# Nanobody variants against a Rhizobiaceae DUF982 protein

The target was a DUF982 domain-containing protein from Rhizobiaceae.

Target sequence, possibly a single domain: MHVHSWKPAVEIEIGLGKYRHIATVEDAARQLLGDWPSSGKAFVRAQQACLDAIEEKASTDRARKAFIDACREADIFVRN

Starting nanobody, numbered sequentially like the target: QVQLQESGGGLEQPGGSLRLSCATSGVIGRILLSGWYRQAPGKQRELVATFRKSGKTNYADFVEGRFTISRDNAKNTVYLQMNGLRPEDTAVYYCHALIQFPGSPSLSVYWGQGTQVTVSS

In silico complex, binder last:
Amino acid sequence: MHVHSWKPAVEIEIGLGKYRHIATVEDAARQLLGDWPSSGKAFVRAQQACLDAIEEKASTDRARKAFIDACREADIFVRN
Amino acid sequence: QVQLQESGGGLEQPGGSLRLSCATSGVIGRILLSGWYRQAPGKQRELVATFRKSGKTNYADFVEGRFTISRDNAKNTVYLQMNGLRPEDTAVYYCHALIQFPGSPSLSVYWGQGTQVTVSS
């Protein structure tokens, strides 16, 4: 089992009042590589940070922060 | 066993072109991301281009429209068309893939062995 968890989970808005619970690097990577609405610099950094965390070359916290930055770039609301 | 095999590297003149190929074999599951990185001697590995399962692409700023990534799904092969080559493009080019295996929440990263691209100054 090779999932890479982070705390706290990142809650991203996917519809009005609907949130998706993102608690692992793998879940974040699946979001970025699916229907992700942007492809700017924060998106690229988040992809790289997730890959690095999966390979255990960098921390899950670094990937978590990069994922949040990618959400902001894409105008995806993140709540606490 | 997943294997990525690069080909197409070589020596070119500035302004020339090369087409890199990355054939993927042994995949059981889904390839979520394919891409190309490069590493020049004494430098860090850097992203060149990515191709997502959705068909969307992304390029590093230094590509400046000169390179194009594409995929032939029937052959499980990803290409990097490199035009307008510059001496700064000299590096070992690595393909990579991010794969999700069936029934697993885990993801795995795979790398090829690399192919040398040399652009004379």

All structures and effects described here were computed, and none was confirmed by experiment.

## 1. L33->I

Variant L33->I was predicted to be strongly affinity-lowering. The binder's L33, in CDR1, had rested against target L33 and Q47, whereas the isoleucine variant could not be placed reliably on the target. Isoleucine branches closer to the backbone, so shape may have mattered here as well as hydrophobicity.

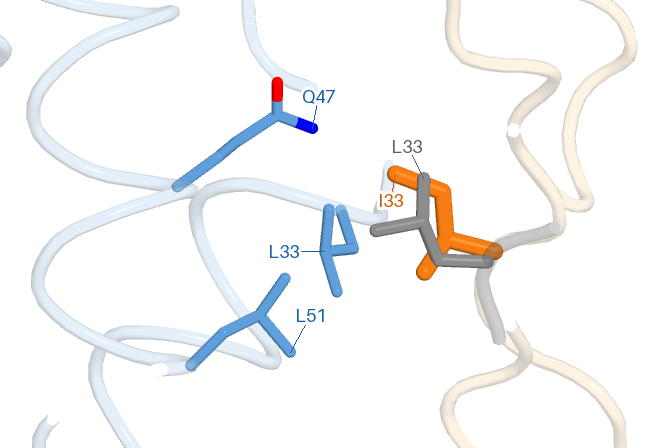
L33->I beside target L33, Q47 and L51, with the old side chain in gray, the new one in orange and target residues in blue. Dashes in these pictures mark polar contacts in a single prediction; the text counts only contacts that most of the models share.

## 2. S106->L

As for S106->L, the modelled binder ended up binding about as well as before. This CDR3 serine had hydrogen-bonded to the backbone of target H2. Leucine instead lay against target M1, H2 and V3, and binder F101 also reached M1. The added packing perhaps just offset the lost bond, and the mutation was not retained.

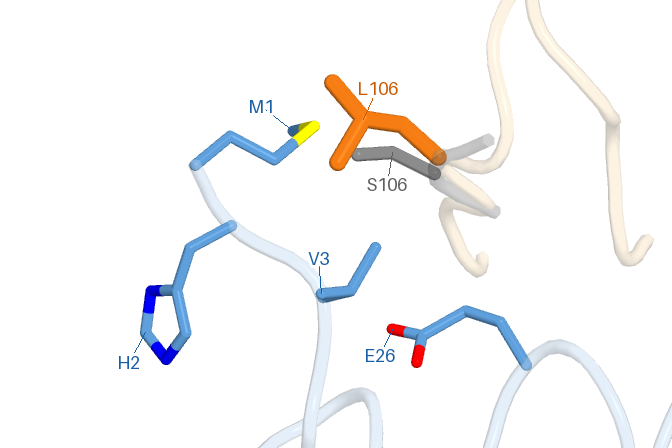
S106->L with target M1, H2, V3 and E26.

## 3. N58->Y and L98->Y

In this binder, N58->Y with L98->Y reduced predicted binding. In CDR2, Y58 packed against target S39 and V44, which asparagine had only grazed. In CDR3, position 98 traded target L51 for L33, while binder L107 lost its contact with target I54. Two bulky rings may have shifted the interface, but their effects could not be separated.

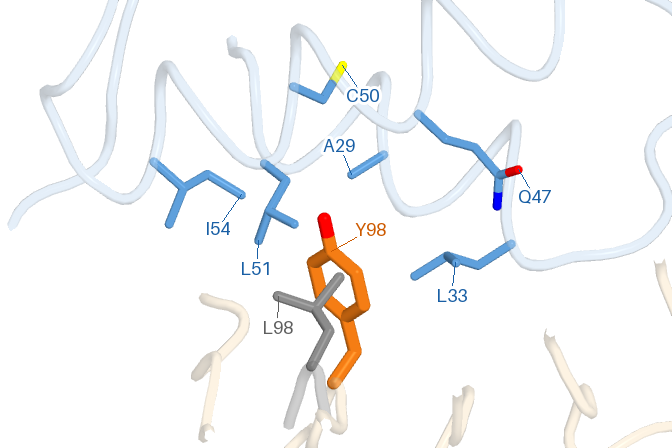
L98->Y among target A29, L33, Q47, C50, L51 and I54.

## 4. L107->Y

Given L107->Y, the binder was expected to bind the target far worse. The CDR3 leucine had sat against target E26 and I54, and its replacement left no credible model of the complex. A large ring with a polar tip plausibly exceeded the space between those helical residues.

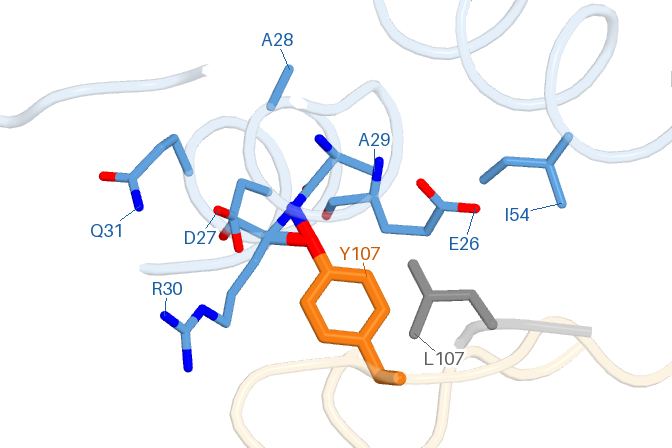
L107->Y near target E26, A29, R30 and I54.

## 5. R30->E

In comparison to the parent sequence, the binder carrying R30->E showed a gain in predicted affinity, and it became the new parent. Neither residue at this CDR1 position made a stable contact with the target, but binder Q100 acquired a hydrogen bond to the target's own R30. The charge reversal may have eased long-range repulsion or altered the loops, although the contacts did not establish a cause.

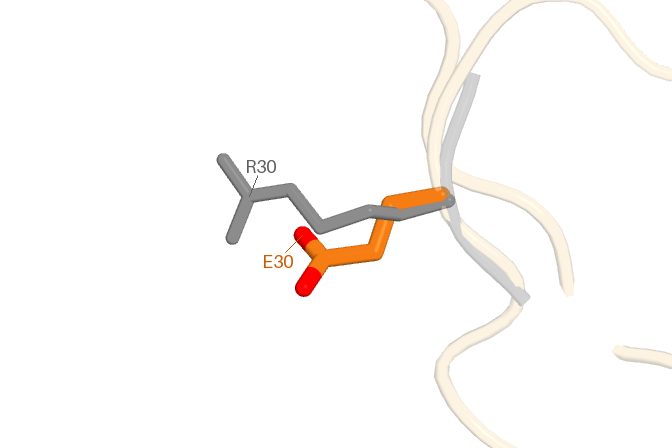
R30->E in the binder, with no target residue close enough to be drawn.

## 6. L33->F

Variant L33->F was classed by the prediction as affinity-lowering. In the current parent, the binder's leucine touched target L33, Q47 and L51, and phenylalanine kept only L33 and L51. New contacts elsewhere, including binder Y37 against target L51, did not compensate. The result again suggested a site suited to the shape of leucine.

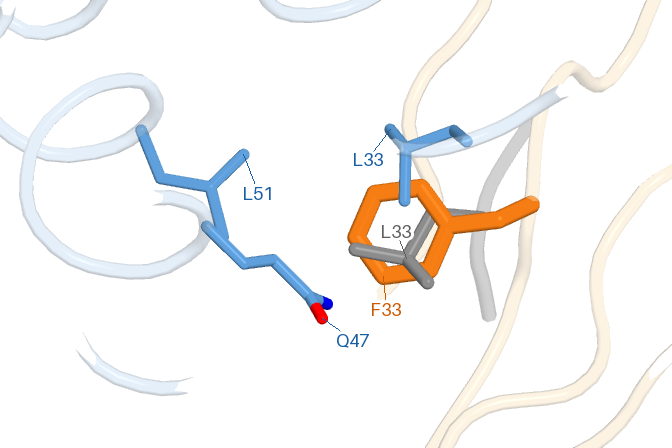
L33->F with target L33, Q47 and L51.

## 7. S54->N and S106->L

With S54->N and S106->L, the binder ended up binding better in the model, and both entered the parent sequence. In CDR2, N54 hydrogen-bonded to the backbone of target G34, which the shorter serine had scarcely reached. L106 extended its position's packing from target M1 to H2 and V3 as well, while binder K56 lost a bond to the target W36 backbone. S106->L alone had been neutral in an earlier parent, hinting at a role for N54, but asparagine was never tested alone.

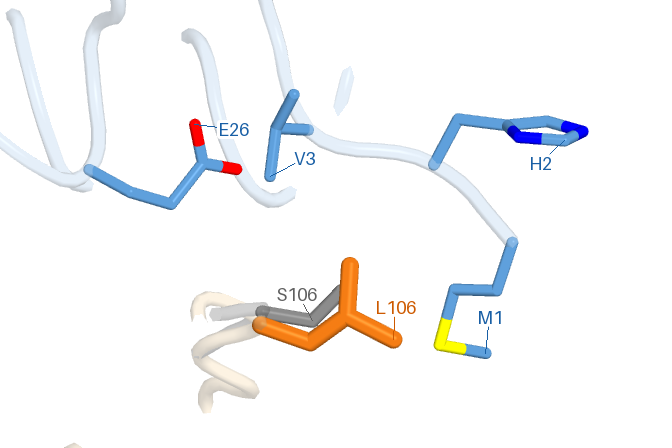
S106->L against target M1, H2, V3 and E26.

## 8. N58->S

In this binder, N58->S weakened computed binding. Asparagine had merely brushed target S39, whereas serine contacted target F43 and hydrogen-bonded to Q47. Meanwhile, target L51 lost binder L98 and met the framework residue Y37. This exchange suggested that the binder had settled differently, at a cost greater than the value of the new bond.

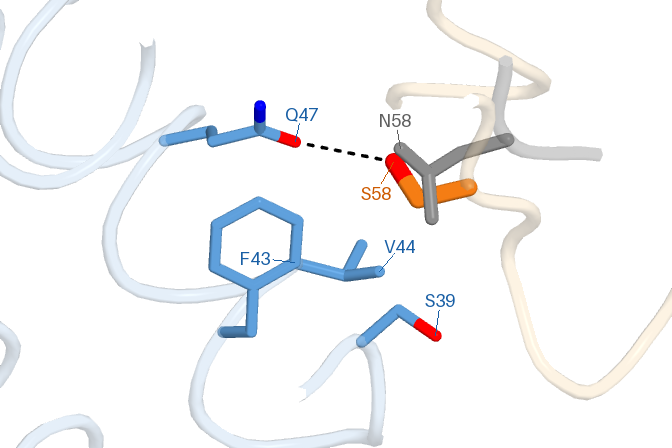
N58->S with target S39, F43, V44 and Q47.

## 9. S108->L

Given S108->L, the binder was expected to bind the target no differently, and the parent was kept. The CDR3 serine had been at the fringe of target M1 and I54. Leucine packed against M1, while binder K56 lost the salt bridge it made to target D35 in this parent. Further contact with a probably mobile chain terminus seemed to offer little.

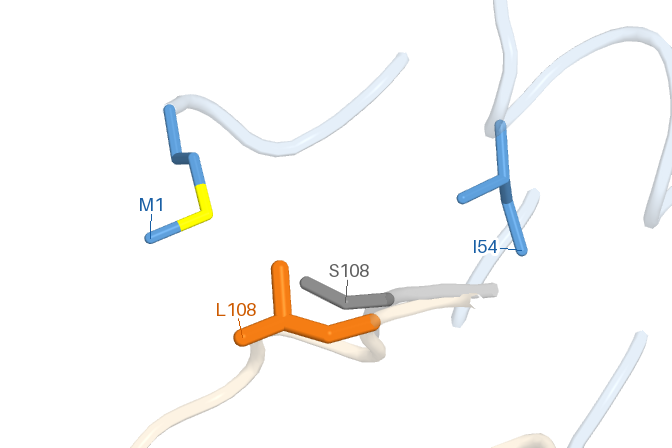
S108->L near target M1 and I54.

## 10. L32->D

Relative to the parent sequence, the binder carrying L32->D showed a large loss of predicted affinity. This CDR1 leucine had made only slight contact with target R30 and L33, and aspartate remained marginal to L33. However, binder L98 and V109 lost their packing against target L51 and I54, respectively. The leucine may therefore have supported the binding loops in a way that a short, charged side chain could not.

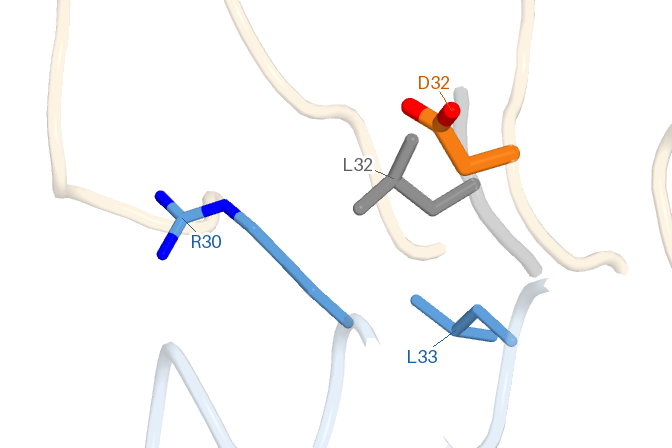
L32->D in the binder, near target R30 and L33.

## 11. L32->I

Variant L32->I was predicted to be affinity-lowering, though less severely than the aspartate. Isoleucine made fuller contact with target L33 than leucine had, and nothing changed elsewhere, so the contacts did not explain the loss. A supporting role dependent on both hydrophobicity and shape would fit the two substitutions.

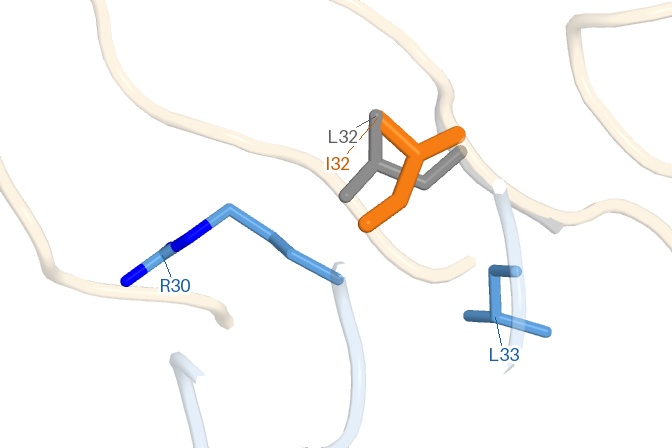
L32->I in the binder, near target R30 and L33.

## 12. Q100->R and V109->I

As for Q100->R with V109->I, the modelled binder ended up binding far worse. In CDR3, Q100 had hydrogen-bonded to target R30, and arginine replaced that bond with two positive charges in proximity. I109 kept valine's contacts with target I54 and E55 and added L51, while the salt bridge from binder K56 to target D35 disappeared. Repulsion was the likelier cause, although the pair did not isolate it.

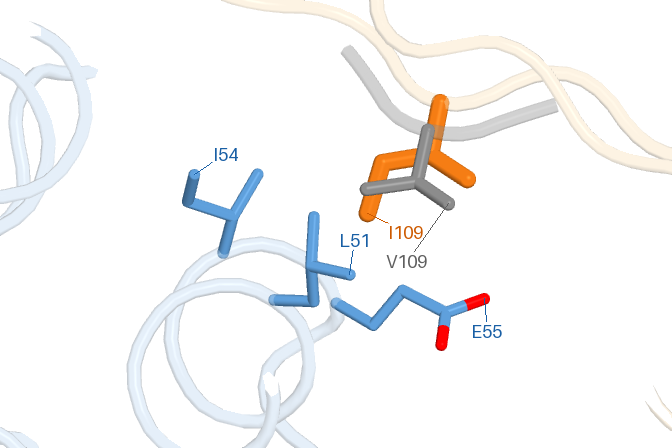
V109->I with target L51, I54 and E55.

## 13. L33->F

In this later parent, L33->F sharply reduced predicted binding. Both leucine and phenylalanine contacted target L33, but the framework changed its contacts: binder Y37 met target L51, binder L47 met V44, and binder R45 formed a salt bridge with E55. The ring may have nudged the binder into a poorer orientation despite these additions.

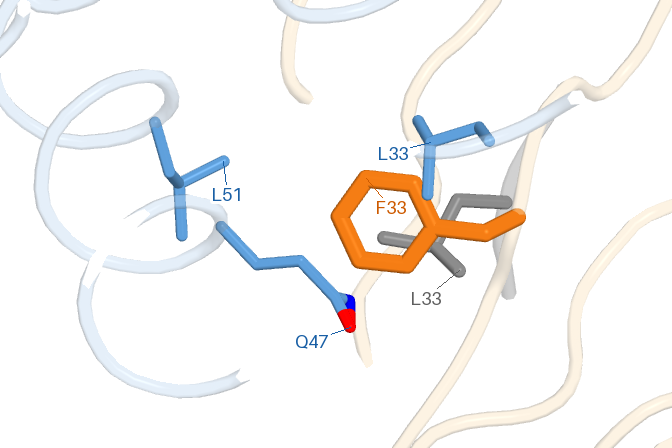
L33->F in the later parent, with target L33, Q47 and L51.

## 14. K56->R

Given K56->R, the binder was expected to bind much as before, and lysine was kept. This CDR2 position exchanged its salt bridge with target D35 for a hydrogen bond to the target W36 backbone. Either long, basic side chain could apparently find a polar partner in this loop.

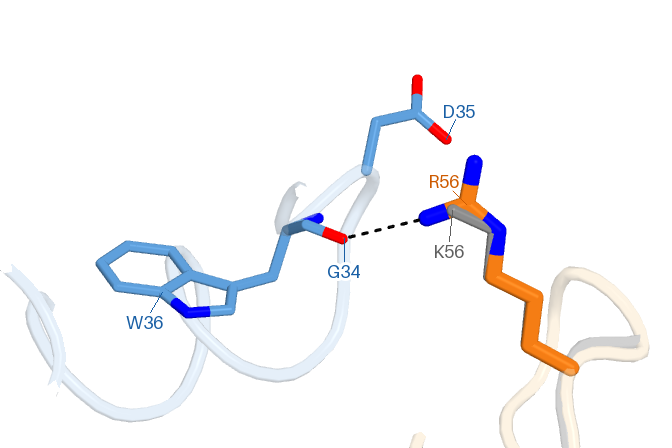
K56->R beside target G34, D35 and W36.

## 15. P105->Q and V109->I

In comparison to the parent sequence, the binder carrying P105->Q and V109->I showed essentially no change in predicted affinity, and neither was adopted. In CDR3, Q105 preserved proline's backbone hydrogen bond to target R30 but lost its packing against V3. I109 again added target L51 to I54 and E55. Its tolerance here pointed toward Q100->R as the source of the earlier loss, although opposing effects could have cancelled.

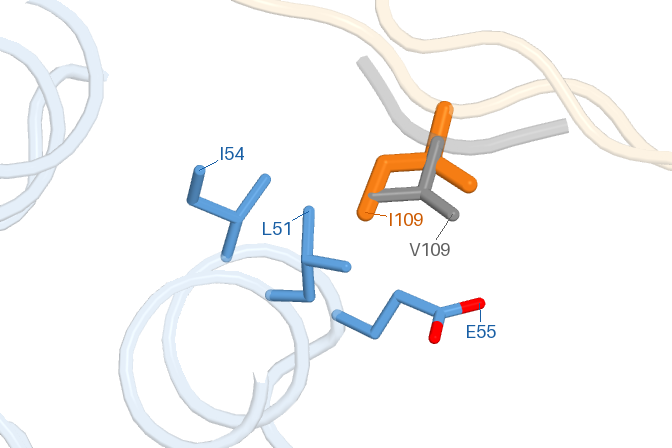
V109->I against target L51, I54 and E55.

## 16. L33->D

Variant L33->D was computed to be affinity-lowering. Aspartate still touched target L33 and added a hydrogen bond to Q47, but binder L98 lost target L51 and binder K56 lost D35. Placing a charge against a leucine was probably costly. With the isoleucine and phenylalanine results, this suggested that the position required both the shape and the nonpolar character of leucine.

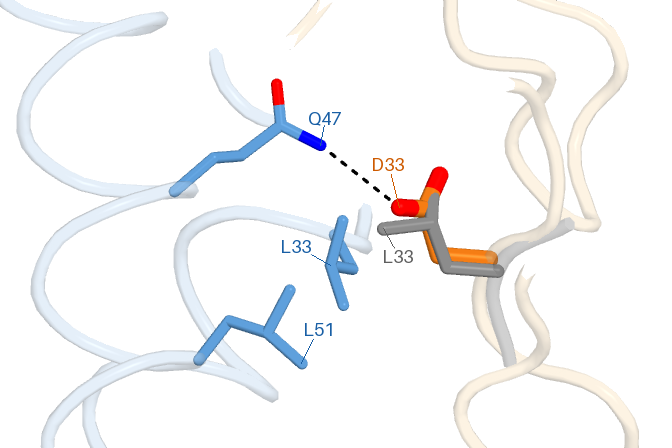
L33->D with target L33, Q47 and L51.

## 17. L107->R and V109->M

With L107->R and V109->M, the binder ended up with far weaker predicted binding. The original residues had flanked target I54, with L107 also touching E26 and V109 touching E55. No dependable bound arrangement emerged for the variant, despite those acidic residues being potential partners for arginine. Crowding at position 107 would agree with the tyrosine result, but methionine could also have contributed.

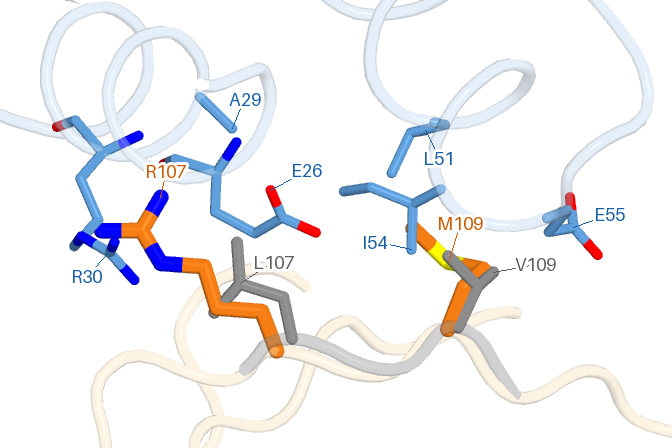
L107->R and V109->M laid onto the parent's pose, near target E26, A29, R30, L51, I54 and E55.

## 18. R52->Q

In this binder, R52->Q boosted predicted binding and was carried forward. The CDR2 arginine had hydrogen-bonded to the backbone of target L32 and lain against L33 and F43. Glutamine kept the L33 contact and hydrogen-bonded to target Q47. Binder K56 left target D35 for the S38 backbone and F43, and binder L47 reached target Q48. A shorter, neutral side chain may have suited this partly hydrophobic surface and made room for K56.

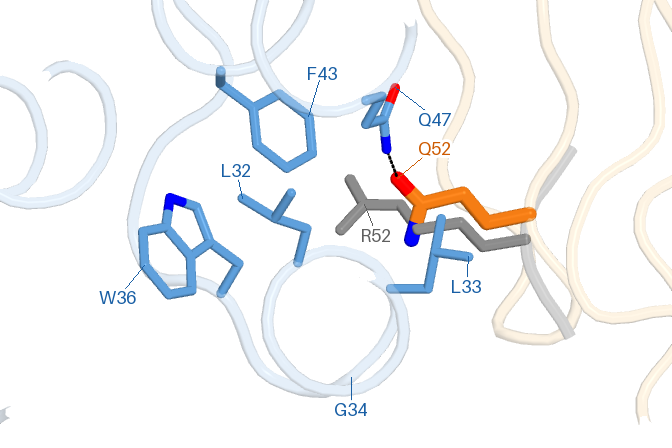
R52->Q among target L32, L33, G34, W36, F43 and Q47.

## The resulting design

The best design combined R30->E, R52->Q, S54->N and S106->L. It had a confidently modelled interface and was predicted to bind far better than the starting nanobody.

Final sequence: QVQLQESGGGLEQPGGSLRLSCATSGVIGEILLSGWYRQAPGKQRELVATFQKNGKTNYADFVEGRFTISRDNAKNTVYLQMNGLRPEDTAVYYCHALIQFPGSPLLSVYWGQGTQVTVSS

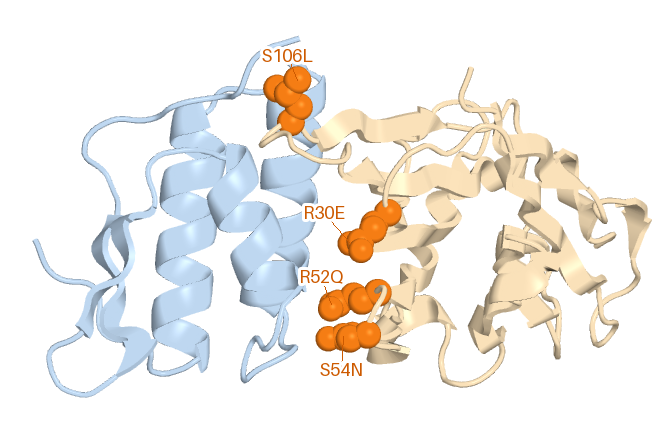
The final complex, with the target in pale blue, the binder in pale orange and the mutated side chains as orange spheres.

## What the target favored

The predictions favored compact aliphatic side chains against the target's helices: binder L33 on target L33, L98 on L51, and L107 and V109 around I54. Leucine also outperformed both alternatives at binder position 32, despite little direct contact. At the target's N-terminus, binder F101, P105 and L106 covered M1 to V3, although extra packing there was not sufficient for a predicted gain.

Around this core, the models favored neutral hydrogen-bonding groups, with binder Q52 at target Q47, N54 at the G34 backbone and Q100 at R30. Glutamate was preferred to arginine at binder position 30, while position 56 accepted lysine or arginine and did not need its salt bridge. In the framework, binder W111 bonded to target E55 and D61 paired with K41, though neither was varied.

The predictions argued against larger residues at binder position 107, against aspartate or altered hydrophobic shapes at 32 and 33, against serine at 58, and probably against a positive charge facing target R30. Added contacts alone were a poor guide, since every variant that parted binder L98 from target L51 was predicted to bind worse, whatever it gained elsewhere.